# Nanobody variants against ClpS

The target is the Clp protease adapter protein ClpS from Campylobacterales: MATKHEHSTQLNILVEHPKQYNVFLLNDDYTSMDFVVDILMKLFRRNFQEAHAIMIEVHRSGRGLCGVYPYEVAETKVHQVGTLARENGFPLKAVMEEA

The starting nanobody is: EVQLVESGGGVVQPGGSLRLSCAASGFTFSESYMYWYRQAAGIERELIASISSSGRARYVDSVKGRFTISRDNSENTMYLQMNSLRAEDTGLYYCARFEYRGGYGFYSPDSLRFYWGQGTLVTVSS

Structure prediction before any mutation:
Amino acid sequence: MATKHEHSTQLNILVEHPKQYNVFLLNDDYTSMDFVVDILMKLFRRNFQEAHAIMIEVHRSGRGLCGVYPYEVAETKVHQVGTLARENGFPLKAVMEEA
Amino acid sequence: EVQLVESGGGVVQPGGSLRLSCAASGFTFSESYMYWYRQAAGIERELIASISSSGRARYVDSVKGRFTISRDNSENTMYLQMNSLRAEDTGLYYCARFEYRGGYGFYSPDSLRFYWGQGTLVTVSS
Repeated sequence: MATKHEHSTQLNILVEHPKQYNVFLLNDDYTSMDFVVDILMKLFRRNFQEAHAIMIEVHRSGRGLCGVYPYEVAETKVHQVGTLARENGFPLKAVMEEA
Repeated sequence: EVQLVESGGGVVQPGGSLRLSCAASGFTFSESYMYWYRQAAGIERELIASISSSGRARYVDSVKGRFTISRDNSENTMYLQMNSLRAEDTGLYYCARFEYRGGYGFYSPDSLRFYWGQGTLVTVSS
């Protein structure tokens, strides 16, 4: 009596989901609240109410979650924040960490 | 001492208009971001508009196109012109100023100090 043996372990290995990364803005003493709201609306596509709430969180908690992205997009967002901040004379920084 | 005094509230029919004022003292008004919030019964205060020190205005979607925030730095006064009022605009309206105190690398619940007025009541009803 023959037993059928079915396995597709290699198919499971081929299905990989991209890791997601949290992007945070970091608090500092010099970046204006208005600029933080602009960054959140322009780069992170938050509406005004959301951007204002995240701006408050940055000041109260030291950092605020701006969005969740695949690695390459998160890295681009972090870079864009730094570039725009320096162009406007602010030390604002973003960081990313695995979600 | 920071003081914010709202005025101009009242009873108005749907579709009507009101102009609110916020008289400010105890800080450099011309350099401050200013905000309007409102609070309906049983609900947390909600942001409705902001105005930067240079006069740049922002609005939440529910009031955009109907409300106009403005400021007169020579009079230390902020205004909210409310047009096309609806029943859901009923509430206590507050002006607000936030002060950041968290410098030197520390973060705490007290790092952003909130200053509120006493509020002015707006009632929109037939």

The ClpS site combines a loop at N27 to D29, helical residues from M33 to K42 and from F48 to S61, and G62. Numbering is sequential along each chain, without an antibody scheme. All structures and outcomes here are computed, not measured. Each candidate makes swaps in the incumbent, the best nanobody so far.

1. What follows from S to K at position 52 in CDR2 and F to Y at position 98 in CDR3, when the starting design has no reliable placement from which to read contacts? The pair is predicted to destabilize the complex. This candidate cannot be placed reliably either, so contacts offer no explanation.

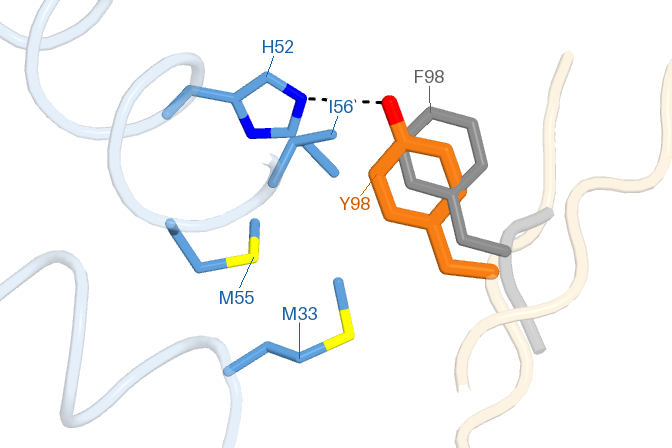
F to Y at position 98 near target M33, H52, M55 and I56, with the old side chain gray, the new one orange and target residues blue. These views use one predicted model apiece and draw its polar contacts as dashes; the description keeps to bonds found in a majority of the models.

2. Again without known contacts, how does CDR3 respond to F to H at position 98, Y to Q at position 100 and G to R at position 103? These swaps are predicted to stabilize the complex, and the candidate becomes the incumbent. Binder H98 grazes target M33, H52 and I56. Binder Q100 hydrogen-bonds to the target D28 backbone and rests on H59, while binder R103 lies against target D29 with a backbone hydrogen bond. No single swap can be credited.

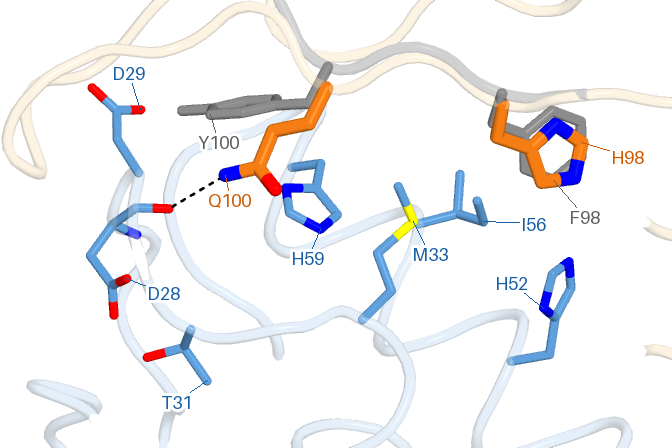
Y to Q at position 100 and F to H at position 98, near target D28, D29, M33, H52 and H59.

3. Binder G105 in CDR3 skims target N27, D28 and D29. What does G to D at position 105 do? It is predicted to destabilize the complex. The aspartate brushes target D29, and binder Y104, Y107 and F114 lose contacts with target D29, S61 and R60, respectively. Charge repulsion or lost glycine flexibility may be responsible.

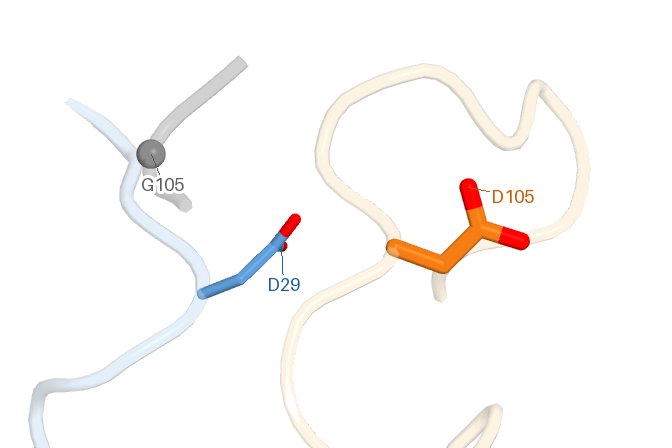
G to D at position 105 near target D29, with the old binder laid onto the new pose.

4. Binder S50 rests on target F48, binder S52 has no lasting contact, and binder S108 grazes target H59. What about S to F at position 50 and S to K at position 52 in CDR2, plus S to W at position 108 in CDR3? The set is predicted to destabilize the complex greatly. No dependable pose remains; crowding by larger side chains is one possibility.

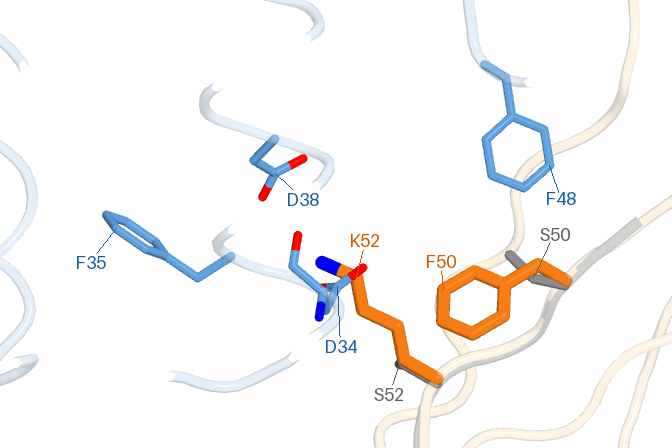
S to K at position 52 and S to F at position 50, overlaid on the earlier pose near target D34, F35, D38 and F48.

5. Binder H98 only lightly meets target M33, H52 and I56. How does H to L at position 98 fare? This swap is predicted to stabilize the complex and is carried forward. Leucine settles against target M33, and this nonpolar match probably outweighs the loss of binder Q100's bond to target D28 and binder F114's contact with target R60.

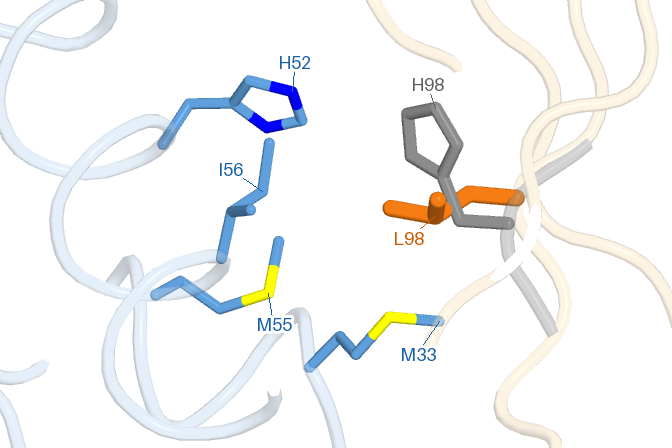
H to L at position 98 near target M33, H52, M55 and I56.

6. Binder R58 in CDR2 forms salt bridges with target D34 and D38, bonds to the D34 backbone, and lies across V37 and F48. What happens with R to V at position 58? It is predicted to destabilize the complex severely. The placement becomes uncertain, plausibly because valine has neither the reach nor the charge to pair with the aspartates.

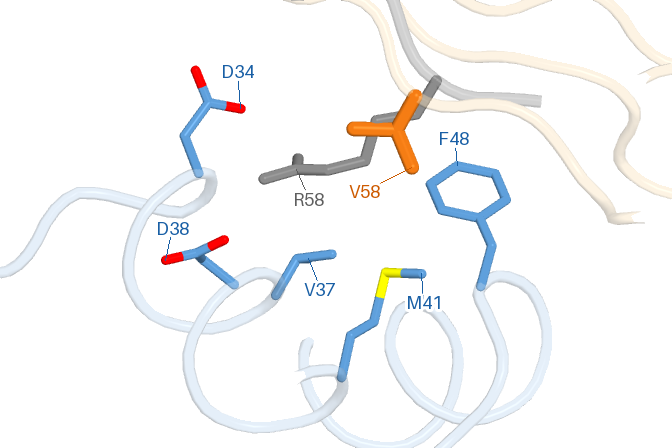
R to V at position 58 near target D34, V37, D38, M41 and F48.

7. Given the same arginine contacts, what about R to Q at position 58? This is predicted to destabilize the complex, though less than valine. Glutamine keeps only the contact with target F48, suggesting that a neutral polar group cannot replace the positive charge.

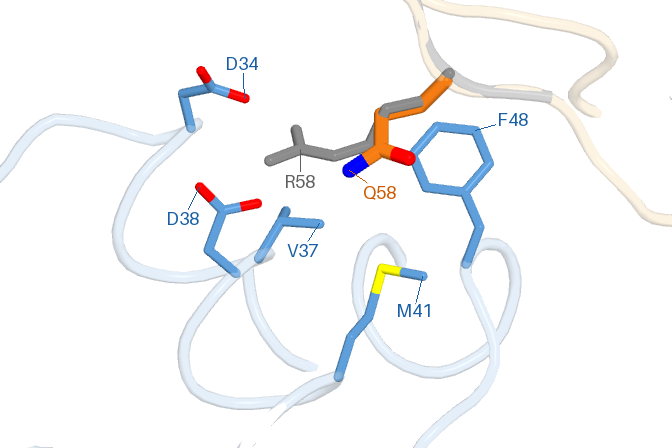
R to Q at position 58 near target D34, V37, D38, M41 and F48.

8. Binder R58 pairs with the target aspartates, while binder G105 and P109 in CDR3 skim target D29 and R60, respectively. What comes of R to I at position 58, G to H at position 105 and P to D at position 109? Together they are predicted to destabilize the complex sharply. No trustworthy pose emerges. Losing arginine probably contributes, but the other swaps may too.

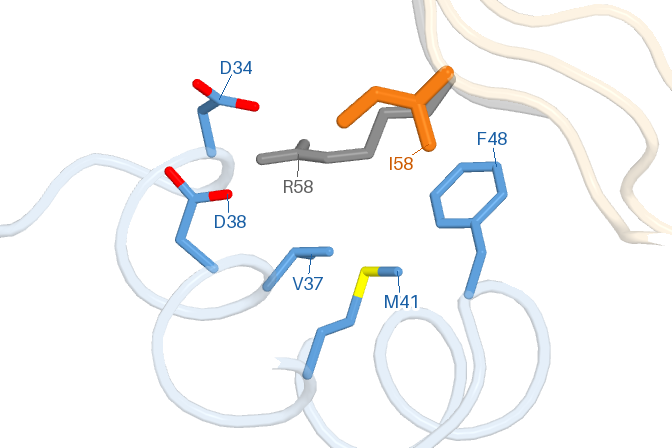
R to I at position 58, overlaid on the earlier pose near target D34, D38 and F48.

9. Binder R56 in CDR2, like R58, pairs with target D34 and D38, though near the like-charged target K42. Binder L98 rests on target M33. How do R to T at position 56, R to Y at position 58 and L to P at position 98 fare? They are predicted to destabilize the complex greatly, leaving its geometry unresolved. Lost positive charge and a backbone constrained by proline are both plausible causes.

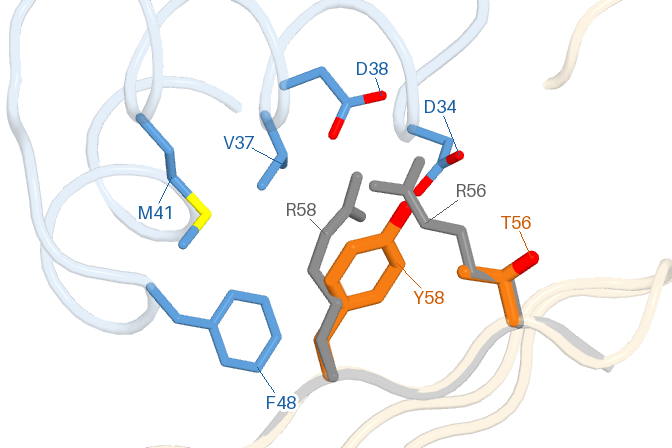
R to Y at position 58 and R to T at position 56, overlaid on the earlier pose near target D34, D38 and F48.

10. With binder R58 on the target aspartates and binder L98 on target M33, what do R to K at position 58 and L to M at position 98 do? Predicted stability is about unchanged, and the incumbent stays. Lysine keeps the salt bridges and touches target V37, M41 and F48, while methionine contacts target M33, H52 and I56. Each seems to preserve the chemistry that matters.

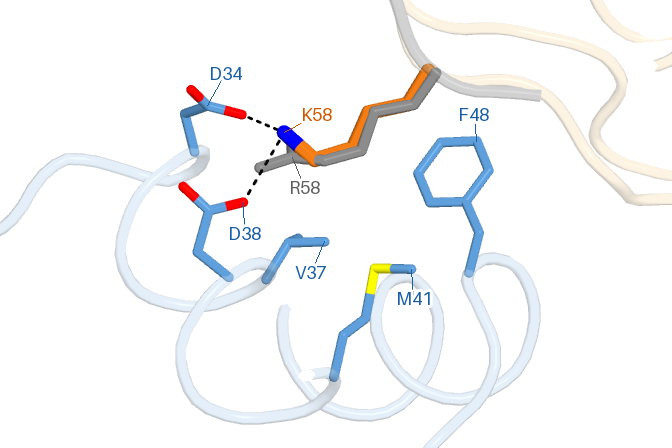
R to K at position 58 near target D34, V37, D38, M41 and F48.

11. Binder Y33 in CDR1 leans on target D34, and binder Q100 now lies against and hydrogen-bonds to target H59. What follows from Y to L at position 33 and Q to Y at position 100? The pair is predicted to stabilize the complex greatly, giving a new incumbent. Leucine still meets target D34. Tyrosine hydrogen-bonds to target N27 and D29 and rests against D29 and H59, and binder S108 gains a backbone bond with target R60. The ring plausibly links the target's loop and helix, although neither swap is tested alone.

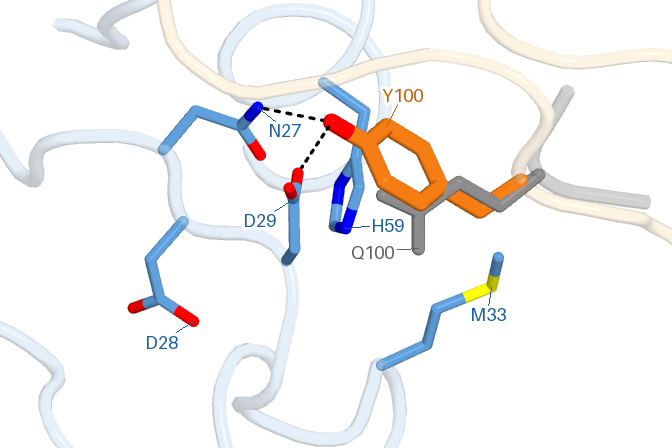
Q to Y at position 100 near target N27, D28, D29, M33 and H59.

12. Binder R58 bridges target D34 and D38 and covers V37, M41 and F48. Binder Y107 in CDR3 lies on target N27, S61 and G62. What about R to L at position 58 with Y to F at position 107? This candidate is predicted to destabilize the complex strongly. Phenylalanine keeps tyrosine's contacts, whereas leucine retains only target M41 and F48, pointing to the missing salt bridges.

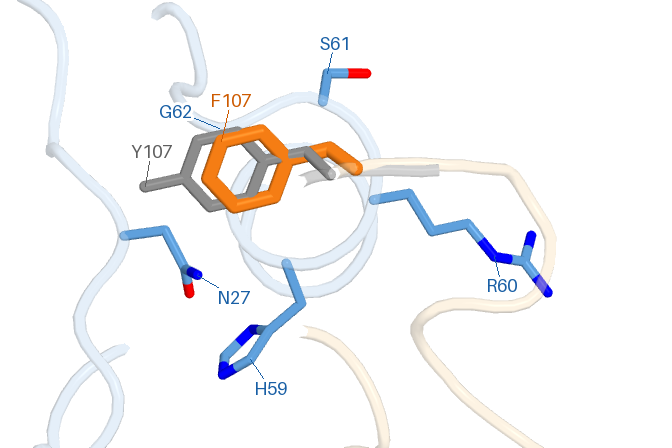
Y to F at position 107 near target N27, H59, R60, S61 and G62.

13. Binder R58 holds those salt bridges, binder Y100 engages target N27, D29 and H59, and binder F114 in CDR3 touches target I56. How do R to N at position 58, Y to H at position 100 and F to D at position 114 fare? They are predicted to destabilize the complex heavily. Asparagine touches only target F48, histidine bonds to target H59 and the D28 backbone, and aspartate pairs with target R60. These new bonds apparently cannot offset the lost salt bridges and packing.

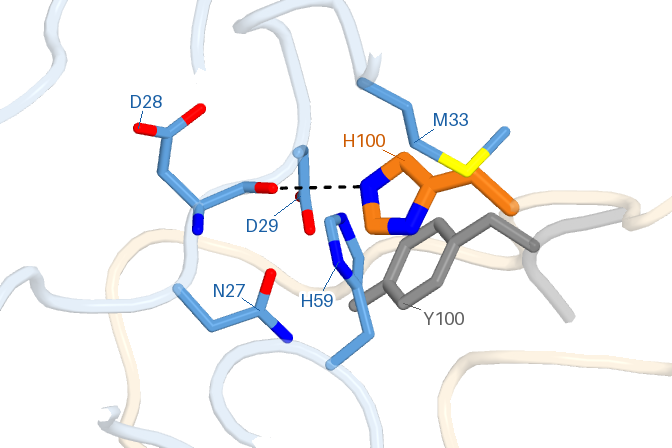
Y to H at position 100 near target N27, D28, D29, M33 and H59.

14. Binder Y104 in CDR3 bonds through its backbone to target D29, and binder Y107 covers target N27, S61 and G62. What comes of Y to G at position 104 and Y to F at position 107? The complex is predicted to be about as stable, so the incumbent remains. Glycine keeps the backbone bond, and phenylalanine touches only target G62. This tolerance further implicates position 58 in candidate 12.

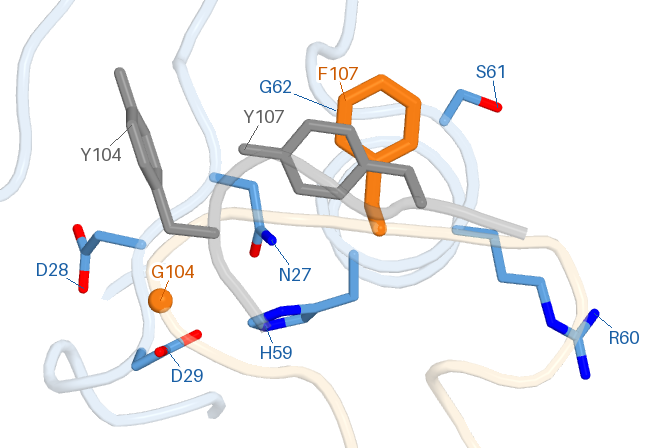
Y to F at position 107 and Y to G at position 104, near target N27, D29, S61 and G62.

15. Binder E31 in CDR1 has no persistent partner, and binder Y104 bonds to target D29. What happens with E to D at position 31 and Y to G at position 104? Predicted stability hardly moves, and neither swap is kept. The aspartate stays unengaged and glycine preserves the bond, suggesting that neither side chain matters much. Binder S108 and P109 lose bonds to target R60, while binder L33 gains contact with target M33.

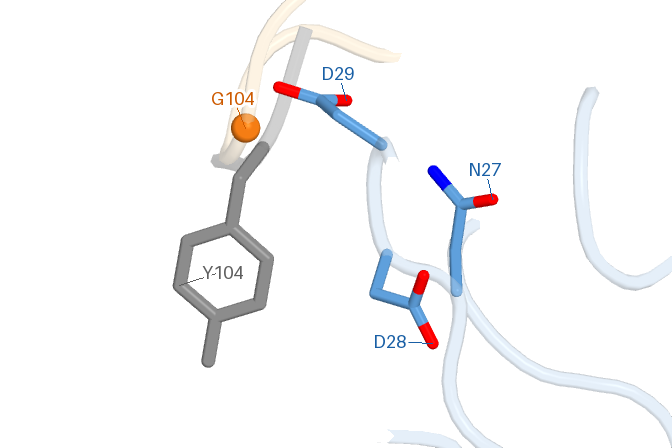
Y to G at position 104 near target N27, D28 and D29.

16. Binder S50 now just brushes target F48, and the backbone of binder P109 bonds to target R60. What do S to G at position 50 and P to Q at position 109 do? They are predicted to leave stability much the same, and the incumbent stands. Glutamine keeps the backbone bond and adds hydrogen bonding and packing with target R60. Losing proline's rigidity, or binder V60's contact with target F48, may cancel that gain.

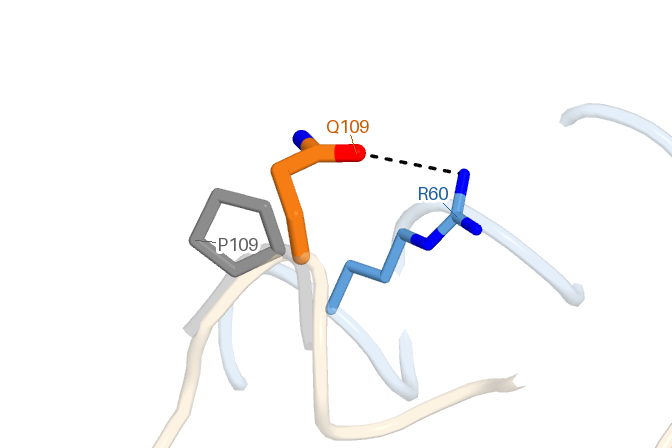
P to Q at position 109 near target R60.

Candidate 11 is the best overall, with a complex predicted to be far more stable than the starting one: EVQLVESGGGVVQPGGSLRLSCAASGFTFSESLMYWYRQAAGIERELIASISSSGRARYVDSVKGRFTISRDNSENTMYLQMNSLRAEDTGLYYCARLEYRGRYGFYSPDSLRFYWGQGTLVTVSS

It differs from the start at binder L33, L98 and R103, with Y100 restored.

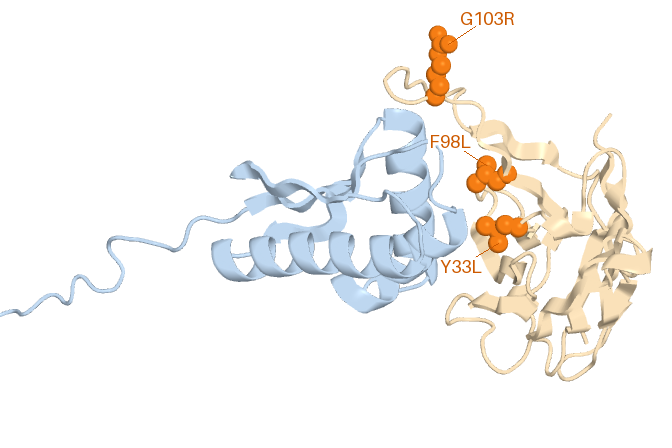
The whole complex, with ClpS pale blue, the nanobody pale orange and side chains that differ from the start as orange spheres.

The predictions favor a long, positive side chain at binder position 58, reaching target D34 and D38 while covering V37, M41 and F48. Arginine serves, and lysine appears tolerated. They also favor a nonpolar side chain such as leucine at binder position 98 against target M33 and, together with binder L33, a tyrosine at position 100 spanning target N27, D29 and H59.

In support, binder R56 pairs with target D38, binder Y35, Y37, L47 and V60 gather around target F48 and H52, and binder L112 and F114 cover target I56. The CDR3 backbone bonds to target D29 and R60, and binder positions 104 and 109 tolerate other side chains.

The predictions disfavor neutral residues at binder position 58, aspartate at 105 beside the target's acidic loop, and the bulky combination tried at binder positions 50, 52 and 108.